Interviewer: The target is adenylyl-sulfate kinase from Shewanella: MTGQVIWITGLPGAGKTTFSCALIERLSVAGMKTIHLDGDALRQVFSNQDYSQTGRLALAMQYAKLAGLLAGQGAHVVISTVSMFHQIHEWNRLNLPGYFEVFLNPPFEELKRRNQKGLYHGIDAHNLELALGMAPEFPKEPDLKLDNTNLDEFKIGVETVTRHCLTVFGASHD

The starting minibinder is: MTAFDRPFDDRVTVRPIPGSGRRLSAIEIKPKDAPDYGEDTIVVRVADADLDSPLYQLALRTVIAWAGDLYDAAEAARR

Predicted complex (target, then binder):
Amino acid sequence: MTGQVIWITGLPGAGKTTFSCALIERLSVAGMKTIHLDGDALRQVFSNQDYSQTGRLALAMQYAKLAGLLAGQGAHVVISTVSMFHQIHEWNRLNLPGYFEVFLNPPFEELKRRNQKGLYHGIDAHNLELALGMAPEFPKEPDLKLDNTNLDEFKIGVETVTRHCLTVFGASHD
Amino acid sequence: MTAFDRPFDDRVTVRPIPGSGRRLSAIEIKPKDAPDYGEDTIVVRVADADLDSPLYQLALRTVIAWAGDLYDAAEAARR
């Protein structure tokens, strides 16, 4: 039985890991065997390499293929990543089973207020590539776009994705 | 089994995630020679009540092997 892939993306500080953990807790209660892959933890592996678009794209593709492999084994994969490439999003939609794309998109002023790890010090909306090392290619057609600015919005978002996953899971087992 | 014989297998740790209502576990994979700063860790999170299930064991071995290949490629690129 092939698992689903839930792809959660957004800028640093958007709440990807917190969202992912809440989601896998909800899916676990329903009996789904879910694996969260934390893509942001891989940044240091390439710290001594070129942070060019080519290198980041290659890593993002390897991570997407890992998600597909695990889903092919029957795991339900929740993946969180700052990597935003239209090429990857397009590949994902064509190739990953049950692909559902979540874009956590707080207003930039909220990201600055959170200032995860000091990343946004001296940064504004017009020079984001200084903080990220490249210009982000925000998702064009996410299945869910969420500002994720308060607890109620967060809970509604997690519930929305949970219900989607359970609908797909129930349909594949009937 | 053999997936845990690679040089980084001594660096695979399982720890509970505090405050989770379902007792989530983080499975942290570090290269053998990585600094102890903790920021180059591959992190997988699962509900730990069923870590012995065949599905989770297969998935974890897959990620560990994939991580090993990734670290080997990064090491080769540094030369």

Designer: Every structure and effect discussed here is computed rather than measured.

Interviewer: What does Trp66 to Phe do in the binder's helix?

Designer: It is predicted to be tolerated, with no clear gain, so the start remains the working design. The smaller ring reaches the same target residues: Leu42, Gln62, Tyr63 and Leu66.

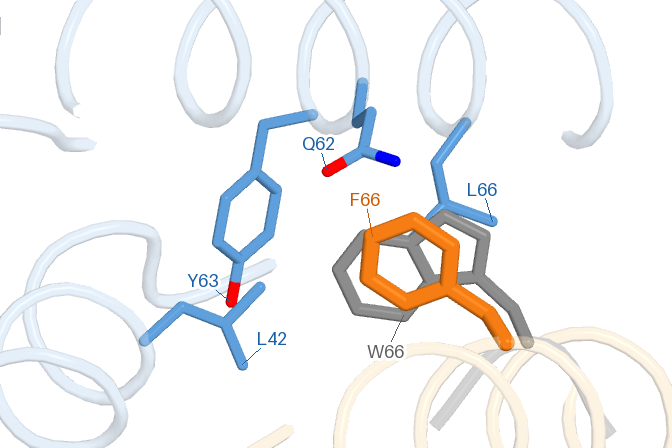
Trp66 to Phe, with the old side chain gray, the new one orange, and target Leu42, Gln62, Tyr63 and Leu66 blue. Throughout, dashed lines are the polar contacts of just the one model drawn; the text follows the consensus of the predictions, so the two can differ.

Interviewer: How about Leu24 to Val in the binder's second strand, with Val63 to Ser in its helix?

Designer: Predicted affinity falls sharply, and both are dropped. Leu24 originally rests against target Cys21, Ile24 and Glu25, and Val63 against target Leu70. The variant cannot be placed reliably. Lost hydrophobic packing is plausible, but neither swap can be singled out.

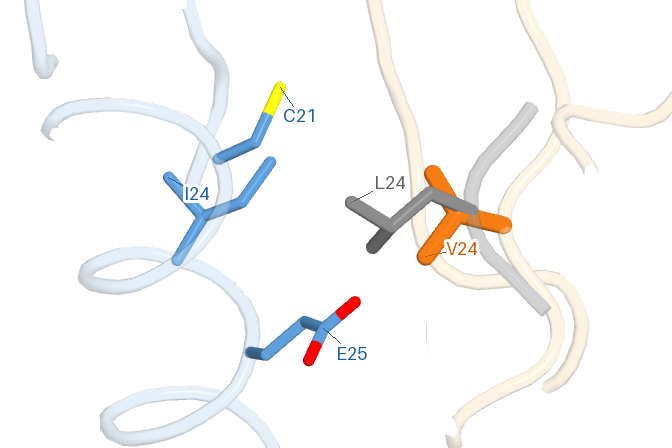
Leu24 to Val, overlaid on the earlier pose beside target Cys21, Ile24 and Glu25.

Interviewer: And Asp40 to Ser in a binder loop, with Arg45 to Tyr in the third strand?

Designer: That is a far poorer predicted binder, so neither stays. Asp40 only grazes the target, whereas Arg45 hydrogen-bonds to target His36 and forms a salt bridge with target Asp38. Losing that charge may matter, though the swaps come together and the new binding geometry is uncertain.

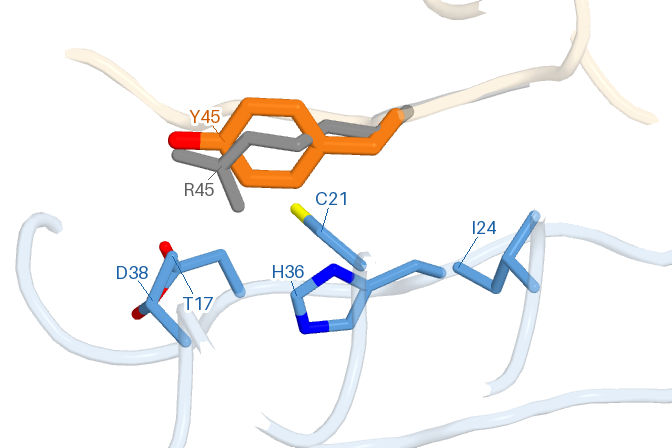
Arg45 to Tyr near target His36 and Asp38.

Interviewer: What comes of Glu39 to Leu in that loop, with Tyr56 to His in the helix?

Designer: Predicted affinity rises, and this becomes the working design. Tyr56 leans on target Ile35; histidine instead meets target Lys33 and hydrogen-bonds to the backbone of target Thr34. Glu39 brushes target Gln44, while leucine has no lasting contact. Some packing against target Ala41 and Leu42 disappears elsewhere. The new hydrogen bond could help, but the gain belongs to the pair.

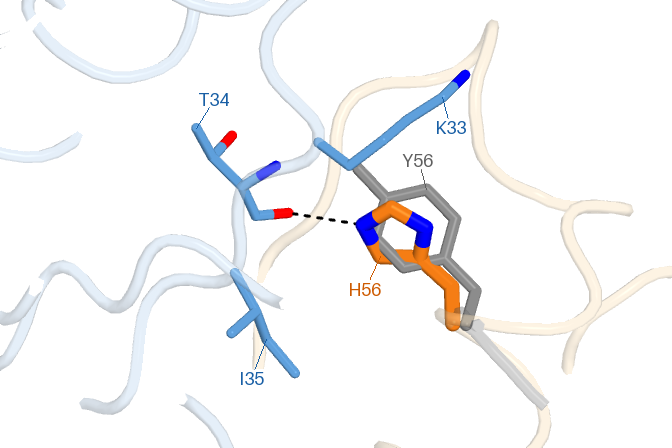
Tyr56 to His beside target Lys33, Thr34 and Ile35.

Interviewer: What about Arg22 to Asp, in a binder loop?

Designer: It is predicted to be severely damaging, so arginine stays. Arg22 lies against target Glu25, and aspartate would put like charges together. Repulsion is an inference, since the variant has no dependable placement.

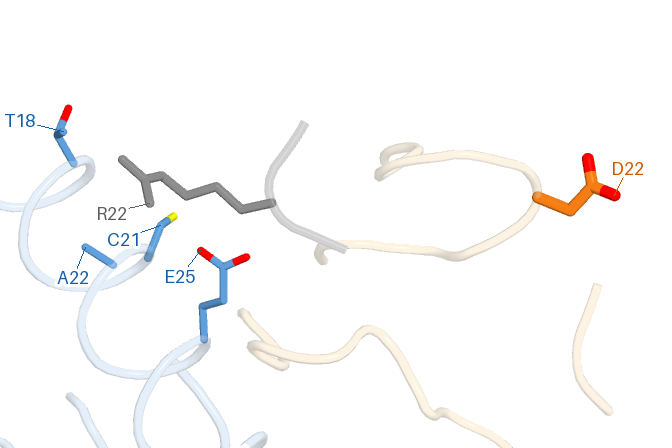
Arg22 to Asp, overlaid on the earlier pose near target Cys21, Ala22 and Glu25.

Interviewer: And Asp50 to His, in another binder loop?

Designer: Predicted affinity holds about level, and the swap is not kept. A salt bridge to target Lys33 gives way to contact with target Ser28, suggesting that this bridge is replaceable.

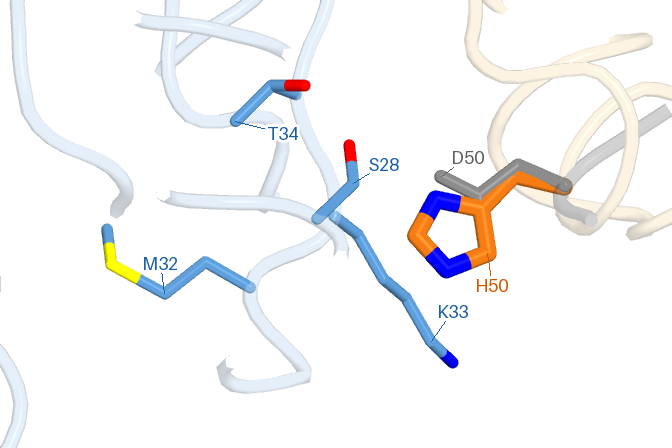
Asp50 to His near target Ser28 and Lys33.

Interviewer: This round pairs Ala74 to Val with Ala77 to Gly, late in the binder's helix. What happens?

Designer: They are predicted to be tolerated, leaving the working design unchanged. Neither position holds a contact with the target before or after, although binder Leu70 picks up target Leu42.

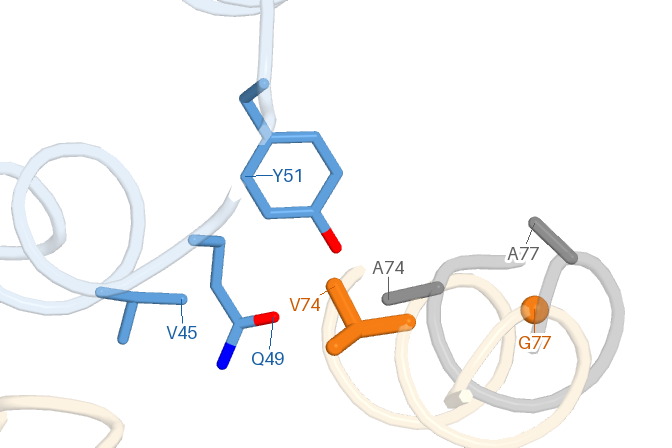
Ala74 to Val and Ala77 to Gly, with target Val45, Gln49 and Tyr51.

Interviewer: How does the binder fare with Val43 to Met in the third strand and Ala59 to Ser in the helix?

Designer: Predicted affinity decreases steeply, and both are discarded. Val43 pairs backbone to backbone with target Asp38, while Ala59 sits just within reach of target Ile35, Leu70 and Gln73. Methionine might disturb the pairing, or serine might suit those largely nonpolar neighbors poorly. With no trustworthy model of the complex, the cause stays open.

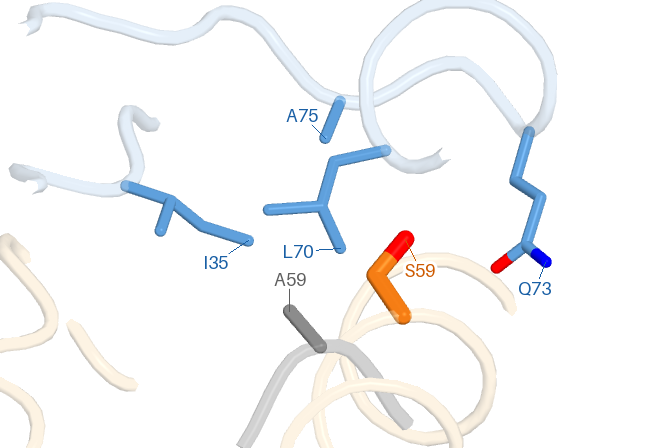
Ala59 to Ser among target Ile35, Leu70 and Gln73.

Interviewer: What does Leu24 to Tyr do in the binder's second strand?

Designer: It makes a much poorer predicted binder, so leucine remains. Leu24 touches target Cys21 in the working design, and the variant finds no convincing position. A bulky ring with a hydroxyl may fit badly against that target helix.

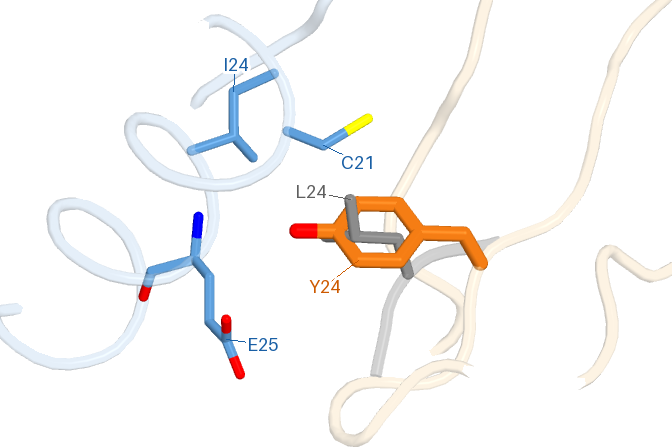
Leu24 to Tyr, overlaid on the earlier pose beside target Cys21, Ile24 and Glu25.

Interviewer: And His56 to Gln, in the binder's helix?

Designer: Predicted affinity is essentially unchanged, and histidine stays. Glutamine preserves both the contact with target Lys33 and the hydrogen bond to target Thr34's backbone, suggesting that an amide can do the ring's job.

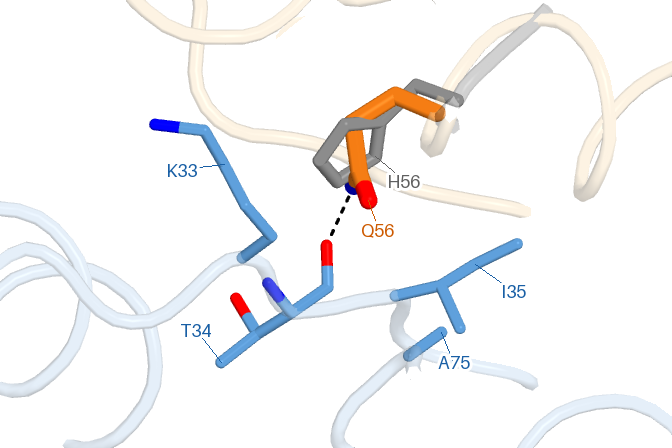
His56 to Gln beside target Lys33 and Thr34.

Interviewer: What about Val44 to Ser in the binder's third strand, with Ala59 to Leu in its helix?

Designer: Together they are predicted to be highly damaging, and neither is adopted. Val44 nestles against target Ile35, which Ala59 also skims. Serine could weaken that hydrophobic contact and leucine could crowd it, but the variant's placement is too uncertain to tell.

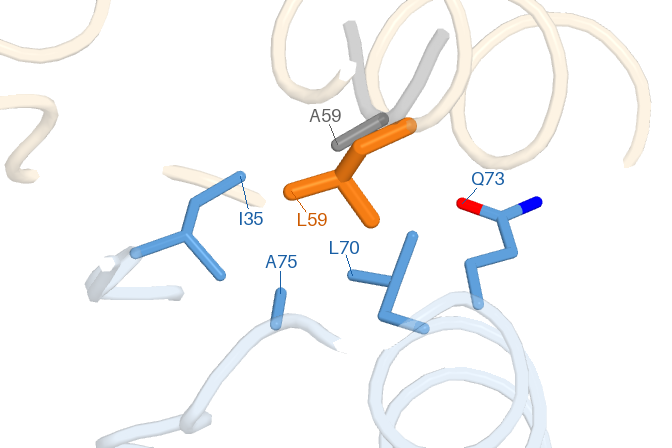
Ala59 to Leu, overlaid on the earlier pose among target Ile35, Leu70 and Gln73.

Interviewer: How does Leu58 to Phe turn out in the binder's helix?

Designer: Predicted affinity falls, so leucine is retained. Both side chains lie against target Gln73, and the contacts do not explain the loss.

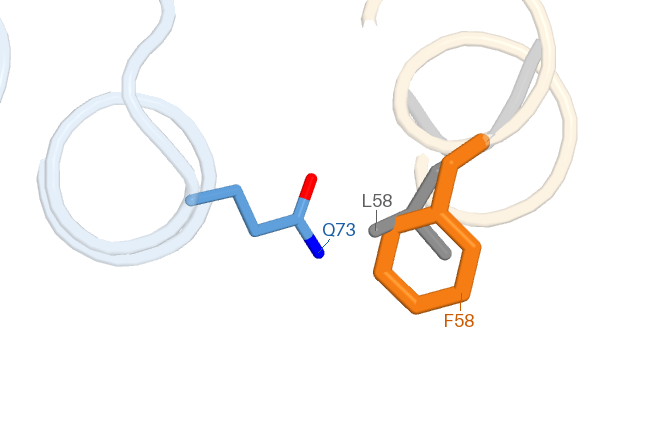
Leu58 to Phe beside target Gln73.

Interviewer: And Ala74 to Arg, farther along that helix?

Designer: It is an equally good predicted binder, more or less, and alanine stays. Arginine just reaches target Val45 and Tyr51 where alanine makes no consistent contact, apparently too light a touch to matter.

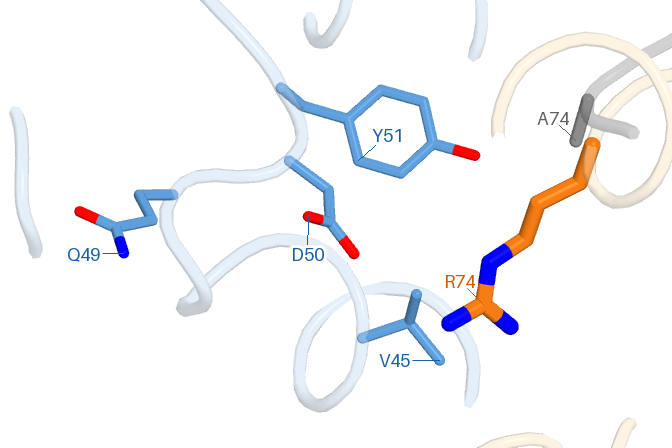
Ala74 to Arg near target Val45 and Tyr51.

Interviewer: This round combines Arg45 to His in the binder's third strand with Leu55 to Tyr in its helix. What follows?

Designer: Predicted affinity decreases greatly, and both are rejected. Histidine keeps the hydrogen bonds to target His36 but loses the salt bridge to target Asp38. Leu55 fits against target Lys33, Gln73, Gly74 and Ala75, whereas tyrosine only grazes Lys33 and Gln73. Either loss could contribute, and regained packing against target Leu42 does not compensate.

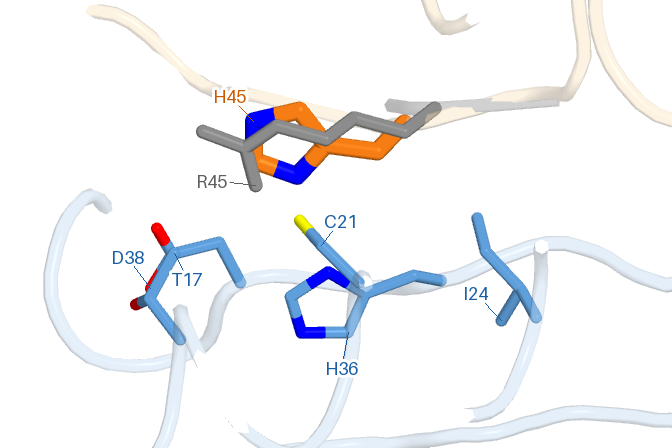
Arg45 to His near target Cys21, His36 and Asp38.

Interviewer: What does Trp66 to Phe do in the helix of the current working design?

Designer: Here it is predicted to be advantageous, and it is carried forward. Both rings contact target Gln62, Tyr63 and Leu66, so the contacts leave the gain unexplained. The same swap is neutral in the starting design, which suggests that its effect depends on the accompanying changes at binder positions 39 and 56.

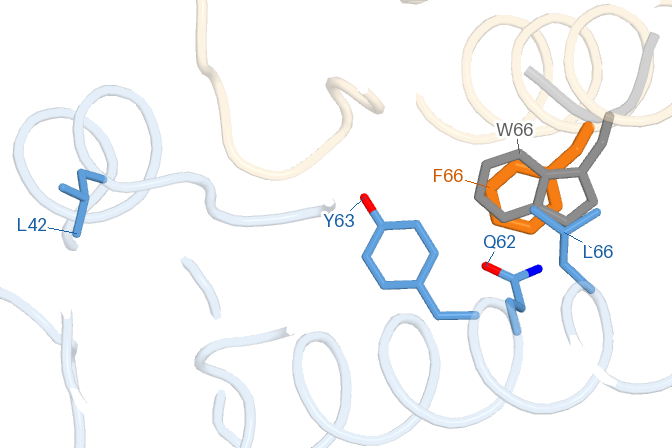
Trp66 to Phe with target Leu42, Gln62, Tyr63 and Leu66.

Interviewer: Which design comes out best overall?

Designer: The one carrying Glu39 to Leu, Tyr56 to His and Trp66 to Phe. It has a confidently modelled interface and is a far better predicted binder than the start: MTAFDRPFDDRVTVRPIPGSGRRLSAIEIKPKDAPDYGLDTIVVRVADADLDSPLHQLALRTVIAFAGDLYDAAEAARR

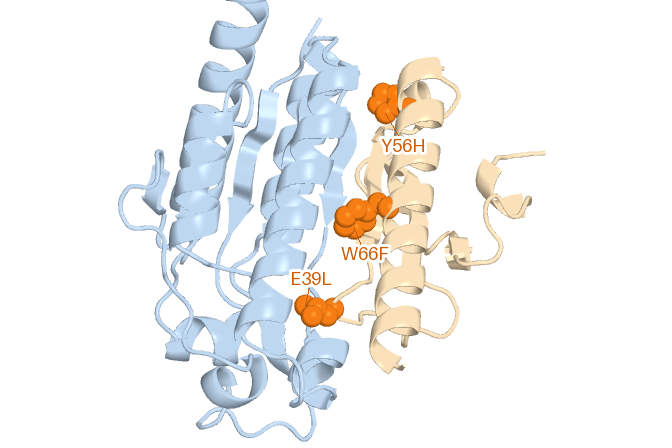
The final complex, with the target pale blue, the binder pale orange, and the changed side chains Leu39, His56 and Phe66 as orange spheres.

Interviewer: So what does this target want from a binder?

Designer: The predictions favor a binder strand that pairs with the target's backbone, through binder Val43 to target Asp38 and binder Arg45 to target His36. That arginine also forms a salt bridge with Asp38, while binder Val44 and Val46 cover target Ile35. Alongside, they favor positively charged Arg22 facing target Glu25, and aliphatic Leu24 against target Cys21.

On the binder's helix, they favor leucines at 55 and 58 near target Gln73, and histidine or glutamine at 56 to hydrogen-bond with target Thr34. Binder Thr62 hydrogen-bonds to target Gln73 and joins Val63 against target Leu70, while Phe66 supplies an aromatic ring beside target Tyr63 and Leu66. Binder positions 50, 74 and 77 appear more forgiving.

The predictions argue against aspartate at binder position 22, tyrosine at 24 and phenylalanine at 58. They also discourage replacing binder Arg45 or Leu55, or changing the size or polarity of its small nonpolar residues at 43, 44, 59 and 63, though that evidence comes only from paired swaps.